# Reading the interface between a minibinder and a GNAT acetyltransferase

The target was a bacterial acetyltransferase of the GNAT family.

Target sequence: MFKENMHTKVGFEMNINKDDVTAPDVIALLQDHLKSMTLCSPPESIHALNTDRLRQPDVTLWSAREDGVLLGCGALKELNSRHGELKSMKTSPQHVRKGVAKRILHHIIEEAKRRGYQRLSLETGSVEAFLPARLLYEKAGFQYCEPFGDYNEDPNSLFMTLNMR

Starting minibinder: DDDDDSDLSDDEQEFFDALFDLLFKIAKKILKKQAKKGFNNSPSFQNLKLFMQNFQDFFDDLDDPDDLIKLFKLFMELIVEVANQ

In silico complex, binder last:
Amino acid sequence: MFKENMHTKVGFEMNINKDDVTAPDVIALLQDHLKSMTLCSPPESIHALNTDRLRQPDVTLWSAREDGVLLGCGALKELNSRHGELKSMKTSPQHVRKGVAKRILHHIIEEAKRRGYQRLSLETGSVEAFLPARLLYEKAGFQYCEPFGDYNEDPNSLFMTLNMR
Amino acid sequence: DDDDDSDLSDDEQEFFDALFDLLFKIAKKILKKQAKKGFNNSPSFQNLKLFMQNFQDFFDDLDDPDDLIKLFKLFMELIVEVANQ
């Protein structure tokens, strides 16, 4: 039987689906994400969305699961008809070399293209602790940019954008 | 254009996985020791914890040896900073 090899196959065993933010494991993952931000940053620099905000119509959350186990999540917030914002990228500590963050990111990039967006942008922490996230985004083609949408310049924040044209 | 152009061989990937697993164990021990001394609210303590969480979220998808070397250097610096409190 071939189940172990099938766990390493991209796209057939990991399912990425829209999430209504009601499952306890998703809520727990998002609450841990938010709590970490509130402990490590000044309140004015915290831009992570709480679960109520993630349920709003302008935000779509996806969760990645394998055999019912939550592997991670990510969200897309519509800023306008041509511009989306990547939010709430988080993975579960139980995955092992499955490329979960990259898979979710590429899914959201494809969704942004399907929606006709010209840009997909993000805000991330400027402190060195966020270097792993910034490296992932750089490798996906995001480039550093000026603050976008309602963001202002903030020494605690860096902004990145991916142009789709 | 995709991960098939990865800069890591299987042996190199195993090396970095083992290296960072060891650093995680060391960092956890140092964080525990410094928390007992009451340093769990210091900026260096919180920064190392934040890095470890961010690293766990994204390391699985990083395969450029230059990036992994940058992360190793940073992780070591953060560990030392906490240890020297």

All structures and outcomes here were computed, so each change in binding is a prediction and not a measurement.

## The nonpolar surface around target Pro132

The first design made the replacement Phe55→Tyr in the binder's second helix, where phenylalanine rested against target Pro132. It was predicted to weaken binding, and the starting sequence remained the current lead. Tyrosine only grazed the proline, and binder Asn54 lost its hydrogen bond to the backbone of target Ala133. The added hydroxyl probably suited this nonpolar contact poorly.

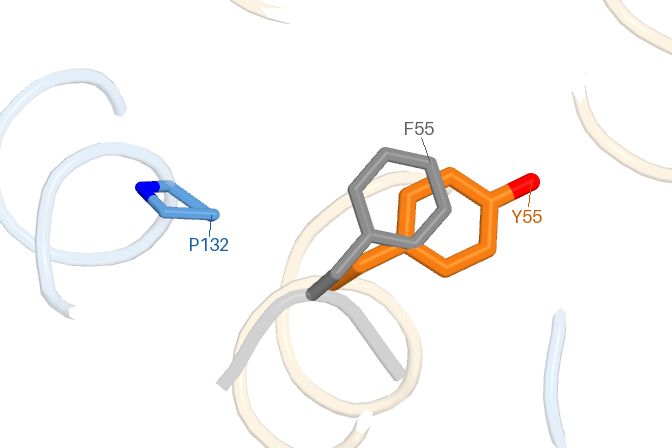
Phe55→Tyr beside target Pro132, with the old side chain in gray, the new one in orange and the target in blue. These views use one predicted model apiece and draw its polar contacts as dashes; some don't hold up in repeat predictions, and the text doesn't count them.

Leu71→Phe changed a third-helix residue that lay against target Leu131, Pro132 and Leu135. Predicted binding was greatly impaired. Phenylalanine reached the same partners, but the binder shifted and lost hydrogen bonds to target Thr91 and Ala133. The rigid ring was probably too bulky for a space that leucine already filled.

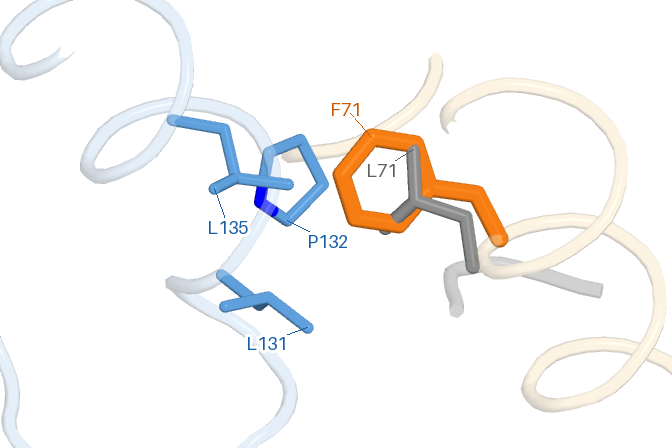
Leu71→Phe among target Leu131, Pro132 and Leu135.

## The charged side chains of target Lys139 and Arg97

Asp64→Asn removed the charge from a binder loop residue that formed a salt bridge with target Lys139. This was predicted to impair binding. Asparagine made no steady contact, and although binder Asp63 took up a bridge to that lysine, hydrogen bonds to target Thr91 and Ala101 disappeared. The substitute bridge may have come at the cost of nearby geometry.

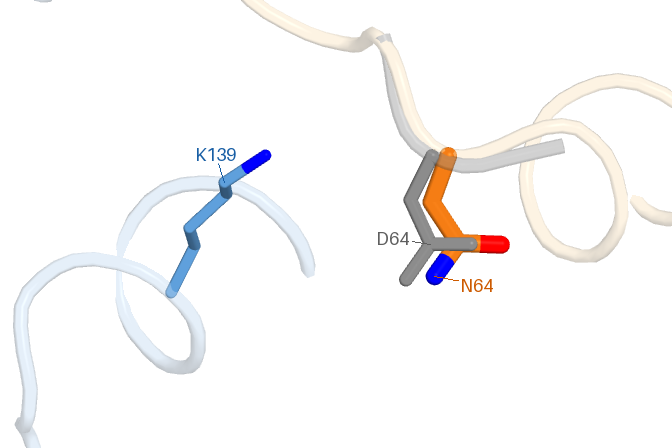
Asp64→Asn beside target Lys139.

In the first helix, Asp17→Ser replaced an acid paired with target Arg97. Predicted binding was essentially unchanged, and the replacement was not kept. Serine had no lasting contact with the target. The lost bridge may have been dispensable because binder Asp60 also paired with that arginine.

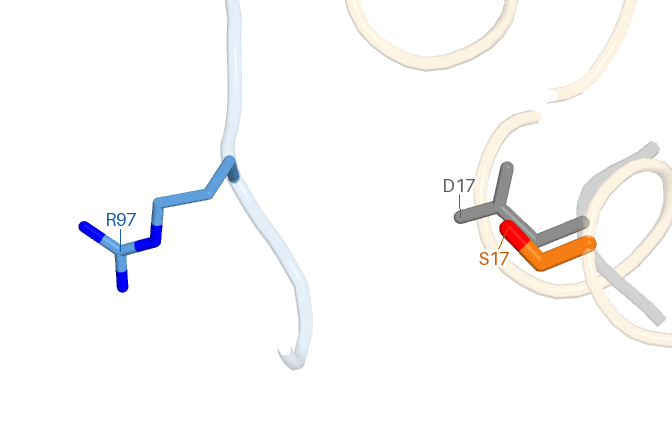
Asp17→Ser beside target Arg97.

## Along the binder's second helix

Asn47→Phe put a ring where the binder had only brushed target Val127 and Ala129. The design was predicted to bind more weakly than the current lead. Phenylalanine met target Cys40, and binder Lys70 gained a contact with target Leu131, so the contacts did not explain the decline.

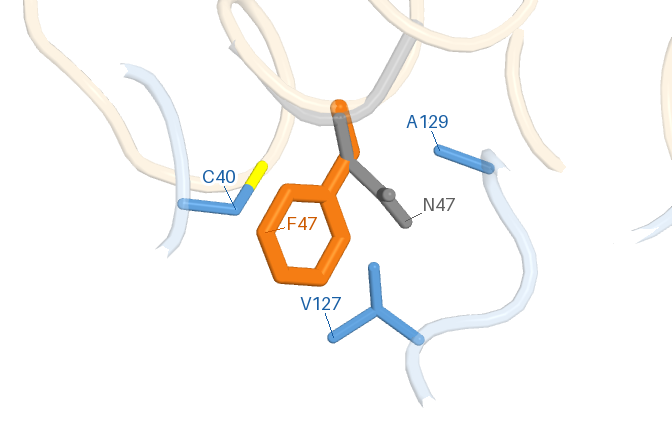
Asn47→Phe with target Cys40, Val127 and Ala129.

Asp61→Gln altered a residue that nestled against target Gly99, Ala101 and Lys102 and hydrogen-bonded to the backbone of the latter two. It was predicted to weaken binding severely. Glutamine touched target Lys102 and Leu136 but made neither backbone bond. The first turn of a helix exposes backbone NH groups that welcome a short, negatively charged side chain. Aspartate probably capped the target helix in this way, a job for which glutamine had the wrong length and no charge.

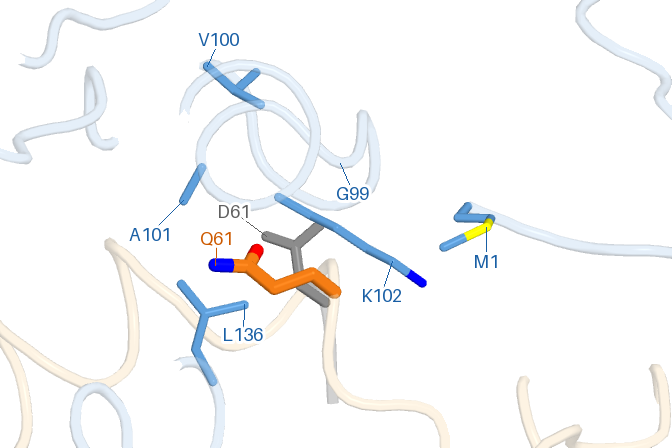
Asp61→Gln with target Gly99, Val100, Ala101, Lys102 and Leu136.

Phe58→His changed a ring seated among target Ala101, Pro132, Ala133 and Leu136. Weaker binding was predicted. Histidine kept most of these neighbors but lost target Ala101, while binder Leu62 parted from target Leu136. A smaller, more polar ring likely filled this hydrophobic hollow less well.

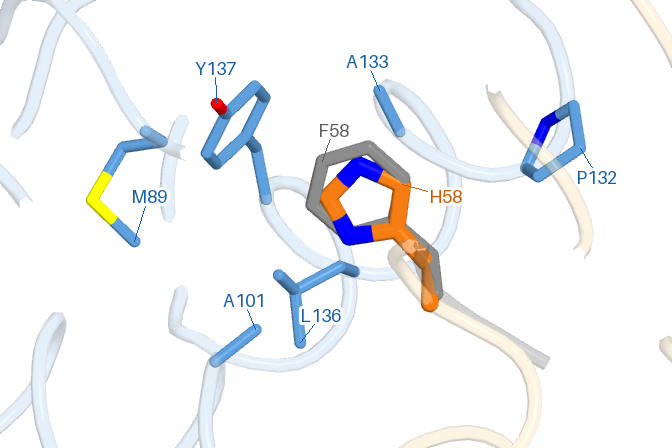
Phe58→His with target Met89, Ala101, Pro132, Ala133, Leu136 and Tyr137.

Phe55→Trp enlarged the side chain that leaned on target Pro132. Binding was predicted to stay about the same, so the current lead kept its phenylalanine. Tryptophan preserved the proline contact, which suggested that tyrosine's difficulty had come from its hydroxyl more than its size.

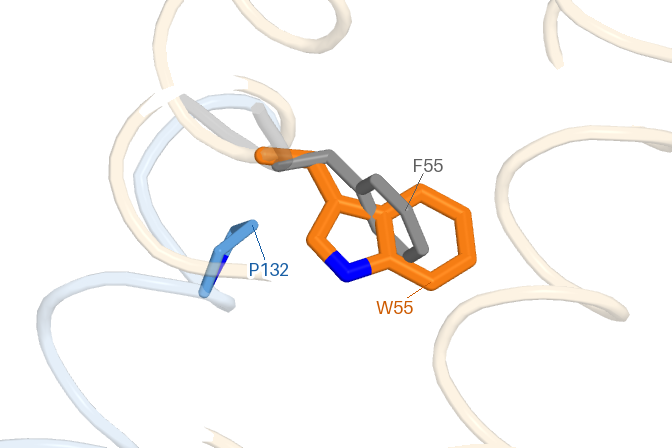
Phe55→Trp beside target Pro132.

One helical turn away, Phe51→Ile replaced a ring lying over target Ala129 and Pro132. The replacement was predicted to impair binding sharply. Isoleucine touched the same residues, while the hydrogen bond from binder Asn54 moved from the backbone of target Ala133 to that of Ala129. These modest changes did not account for so large a loss, though a flat ring may have covered the surface better than a branched chain.

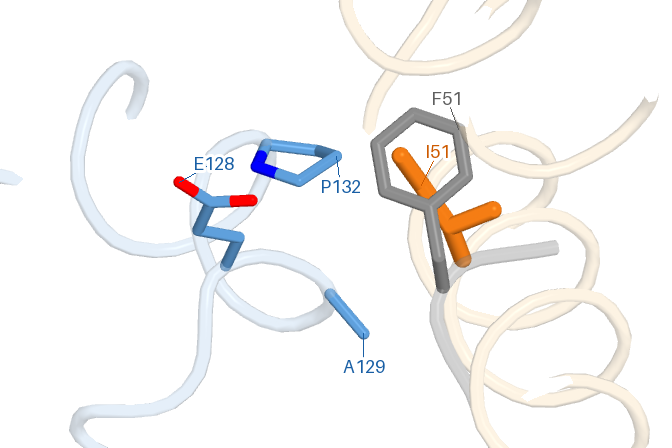
Phe51→Ile with target Glu128, Ala129 and Pro132.

Phe58→Asn put a small amide in place of the ring enclosed by target Ala101, Pro132, Ala133 and Leu136. Predicted binding weakened drastically. The binder could no longer be placed reliably on the target, so no new contacts could be read. Together with the histidine result, this suggested that the site depended on a large nonpolar side chain.

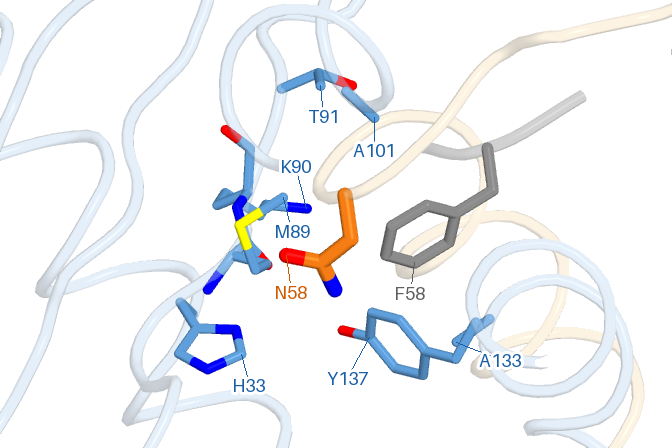
Phe58→Asn, laid onto the earlier design's pose, with target residues including Met89, Ala101, Ala133 and Tyr137.

## The target loop from Lys90 to Gly99

Asp57→Pro changed a second-helix residue that formed a salt bridge with target Lys90 and bonded to target Thr91 through both side chain and backbone. It was predicted to weaken binding by a wide margin. Proline merely touched the threonine, and the binder shifted. Lacking both a charge and a backbone NH, proline may have distorted the helix as well as removing the polar contacts, and this design could not separate those effects.

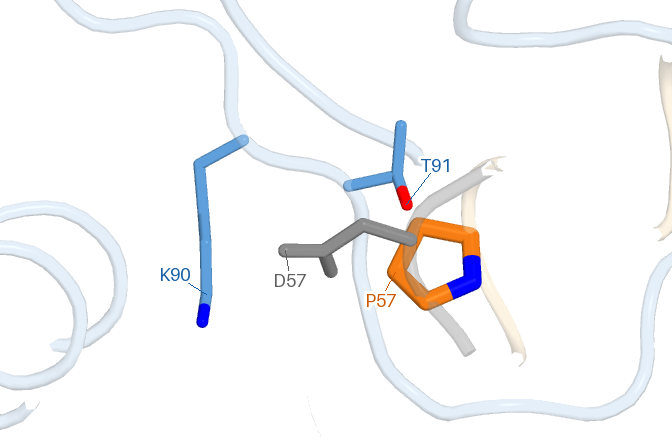
Asp57→Pro beside target Lys90 and Thr91.

Asp60→Ser shortened a residue that paired with the charge of target Arg97 and hydrogen-bonded to the backbone of target Arg97 and Lys98. This was predicted to impair binding. Serine still touched the arginine but made none of those polar links. The same replacement had been tolerated at binder position 17, so the backbone bonds may have been what made this aspartate more valuable.

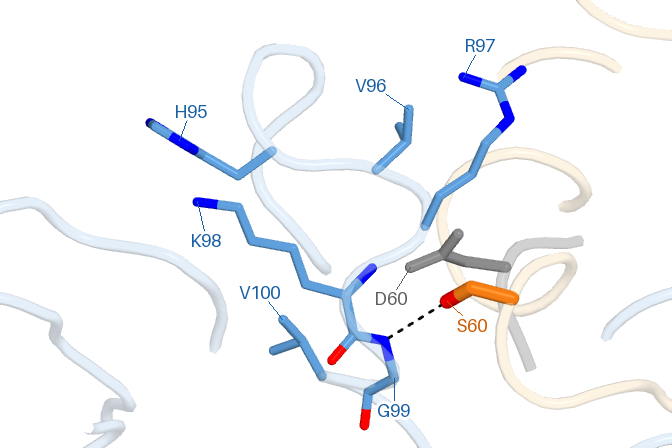
Asp60→Ser beside the target stretch from His95 to Val100.

## The rim near target Glu128 and Leu39

Leu74→Val trimmed a third-helix side chain that touched target Glu128 and Leu131. Predicted binding hardly moved, and the starting sequence was still the current lead. Valine reached both partners, so a smaller nonpolar group seemed sufficient. The hydrogen bond from binder Asn54 again moved to target Ala129, which suggested that this switch alone cost little.

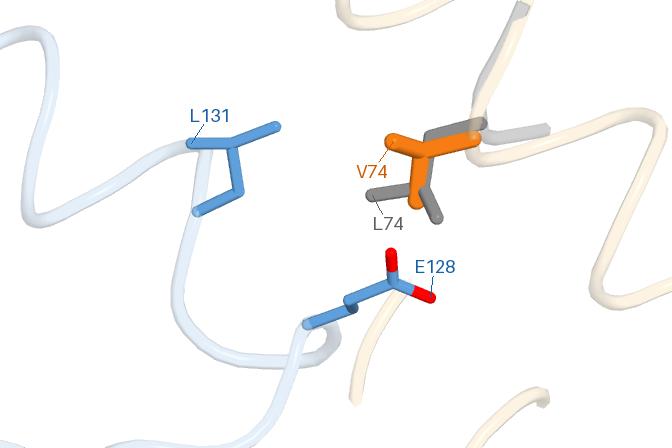
Leu74→Val beside target Glu128 and Leu131.

In the second helix, Gln46→Lys replaced a residue that scarcely reached target Cys40. It was predicted to strengthen binding, and this design became the current lead. Lysine settled against target Leu39, as did binder Leu50, and binder Glu77 no longer sat near the like-charged target Glu128. No salt bridge to the lysine appeared, so the gain may have come from its long hydrocarbon stem or from the eased repulsion.

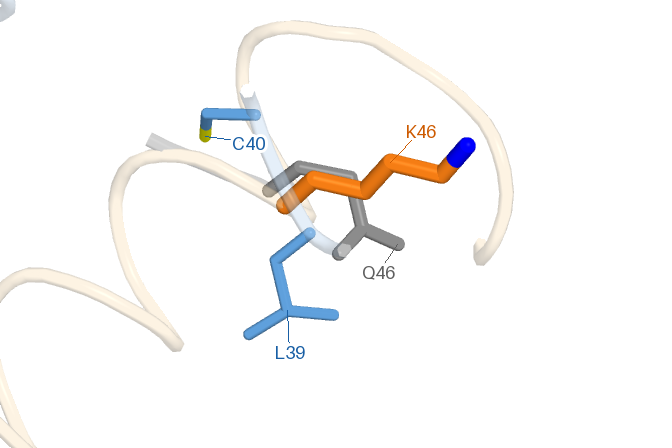
Gln46→Lys beside target Leu39 and Cys40.

## The center of the interface, from target Lys90 to Pro132

With binder Lys46 in place, Asp57→Glu lengthened the acid that engaged target Lys90 and Thr91. Binding was predicted to be comparable to that of the current lead, and aspartate stayed. Glutamate retained the salt bridge and still hydrogen-bonded to the threonine. Unlike proline, it preserved the charge and suited a helix, which probably mattered more than exact length.

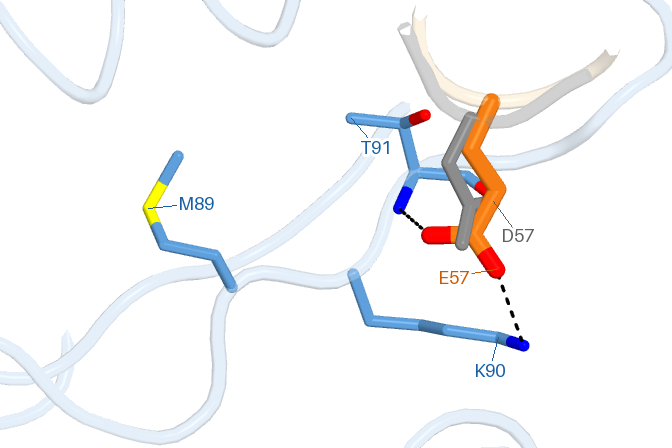
Asp57→Glu with target Met89, Lys90 and Thr91.

Phe55→Leu exchanged the ring resting on target Pro132 for an aliphatic side chain. The replacement was predicted to improve binding and joined Lys46 in the current lead. Leucine held the proline contact, binder Asn54 switched its bond from target Ala133 to Ala129, and binder Glu77 again approached target Glu128. These contacts offered no clear explanation. Given the tyrosine and tryptophan results, the position seemed to favor a nonpolar surface without rewarding bulk, and leucine may simply have fitted more easily.

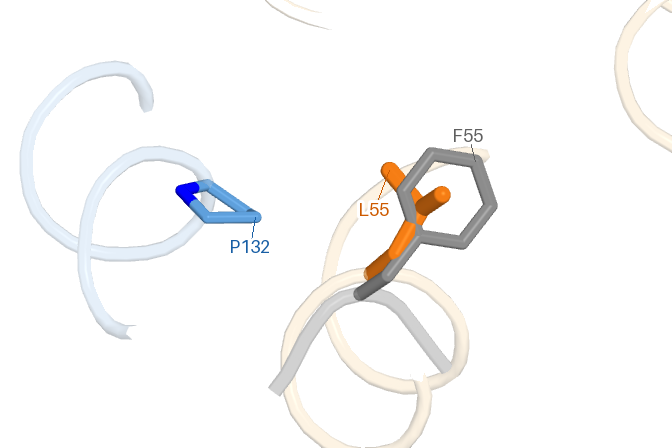
Phe55→Leu beside target Pro132.

Next door, Asn54→Leu replaced the amide that now bonded to the backbone of target Ala129 and touched target Phe130 and Pro132. Stronger binding was predicted, and the replacement was carried forward. Leucine kept only the contact with target Phe130. Elsewhere, binder Phe20 and Phe59 met target His95, binder Lys49 met target Leu39, and binder Glu77 drew away from target Glu128. A buried amide must shed its water, and a hydrogen bond that changed partners so readily may not have repaid that cost. Leucine may also have let the binder sit more snugly.

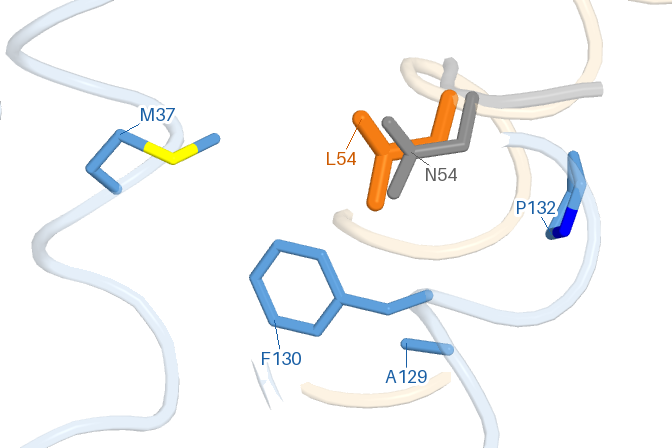
Asn54→Leu with target Met37, Ala129, Phe130 and Pro132.

## The whole interface

The best design combined Gln46→Lys, Phe55→Leu and Asn54→Leu. It was predicted to bind far more strongly than the starting minibinder, and its interface was modelled with confidence.

Final sequence: DDDDDSDLSDDEQEFFDALFDLLFKIAKKILKKQAKKGFNNSPSFKNLKLFMQLLQDFFDDLDDPDDLIKLFKLFMELIVEVANQ

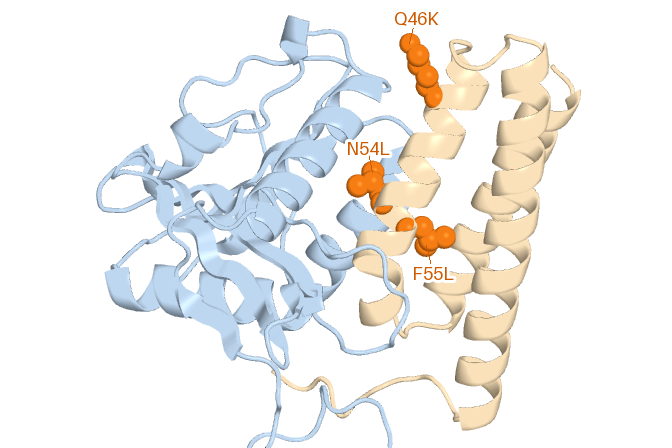
The final complex, with the target in pale blue, the binder in pale orange and the side chains changed by Gln46→Lys, Asn54→Leu and Phe55→Leu as orange spheres.

The predictions favored a closely fitted hydrophobic face against the target helix from Ala129 to Leu136. Binder Phe51, Phe58 and Leu71 appeared to carry that face, with aromatic rings preferred at the first two positions and leucine over a ring at the third. Leucine was also the best residue tried at binder positions 54 and 55, while lysine at 46 extended the interface toward target Leu39.

Beside that face, the predictions favored acids on the binder: a short aspartate at 61 for the start of a target helix, aspartate at 60 for the loop around target Arg97, either acid at 57 for target Lys90, and aspartate at 64 for target Lys139. Binder positions 17 and 74 tolerated smaller residues. The changes to avoid, by these predictions, were polar side chains at 58, tyrosine at 55, isoleucine at 51, phenylalanine at 47 or 71, proline at 57, and neutral replacements for the aspartates at 60, 61 and 64.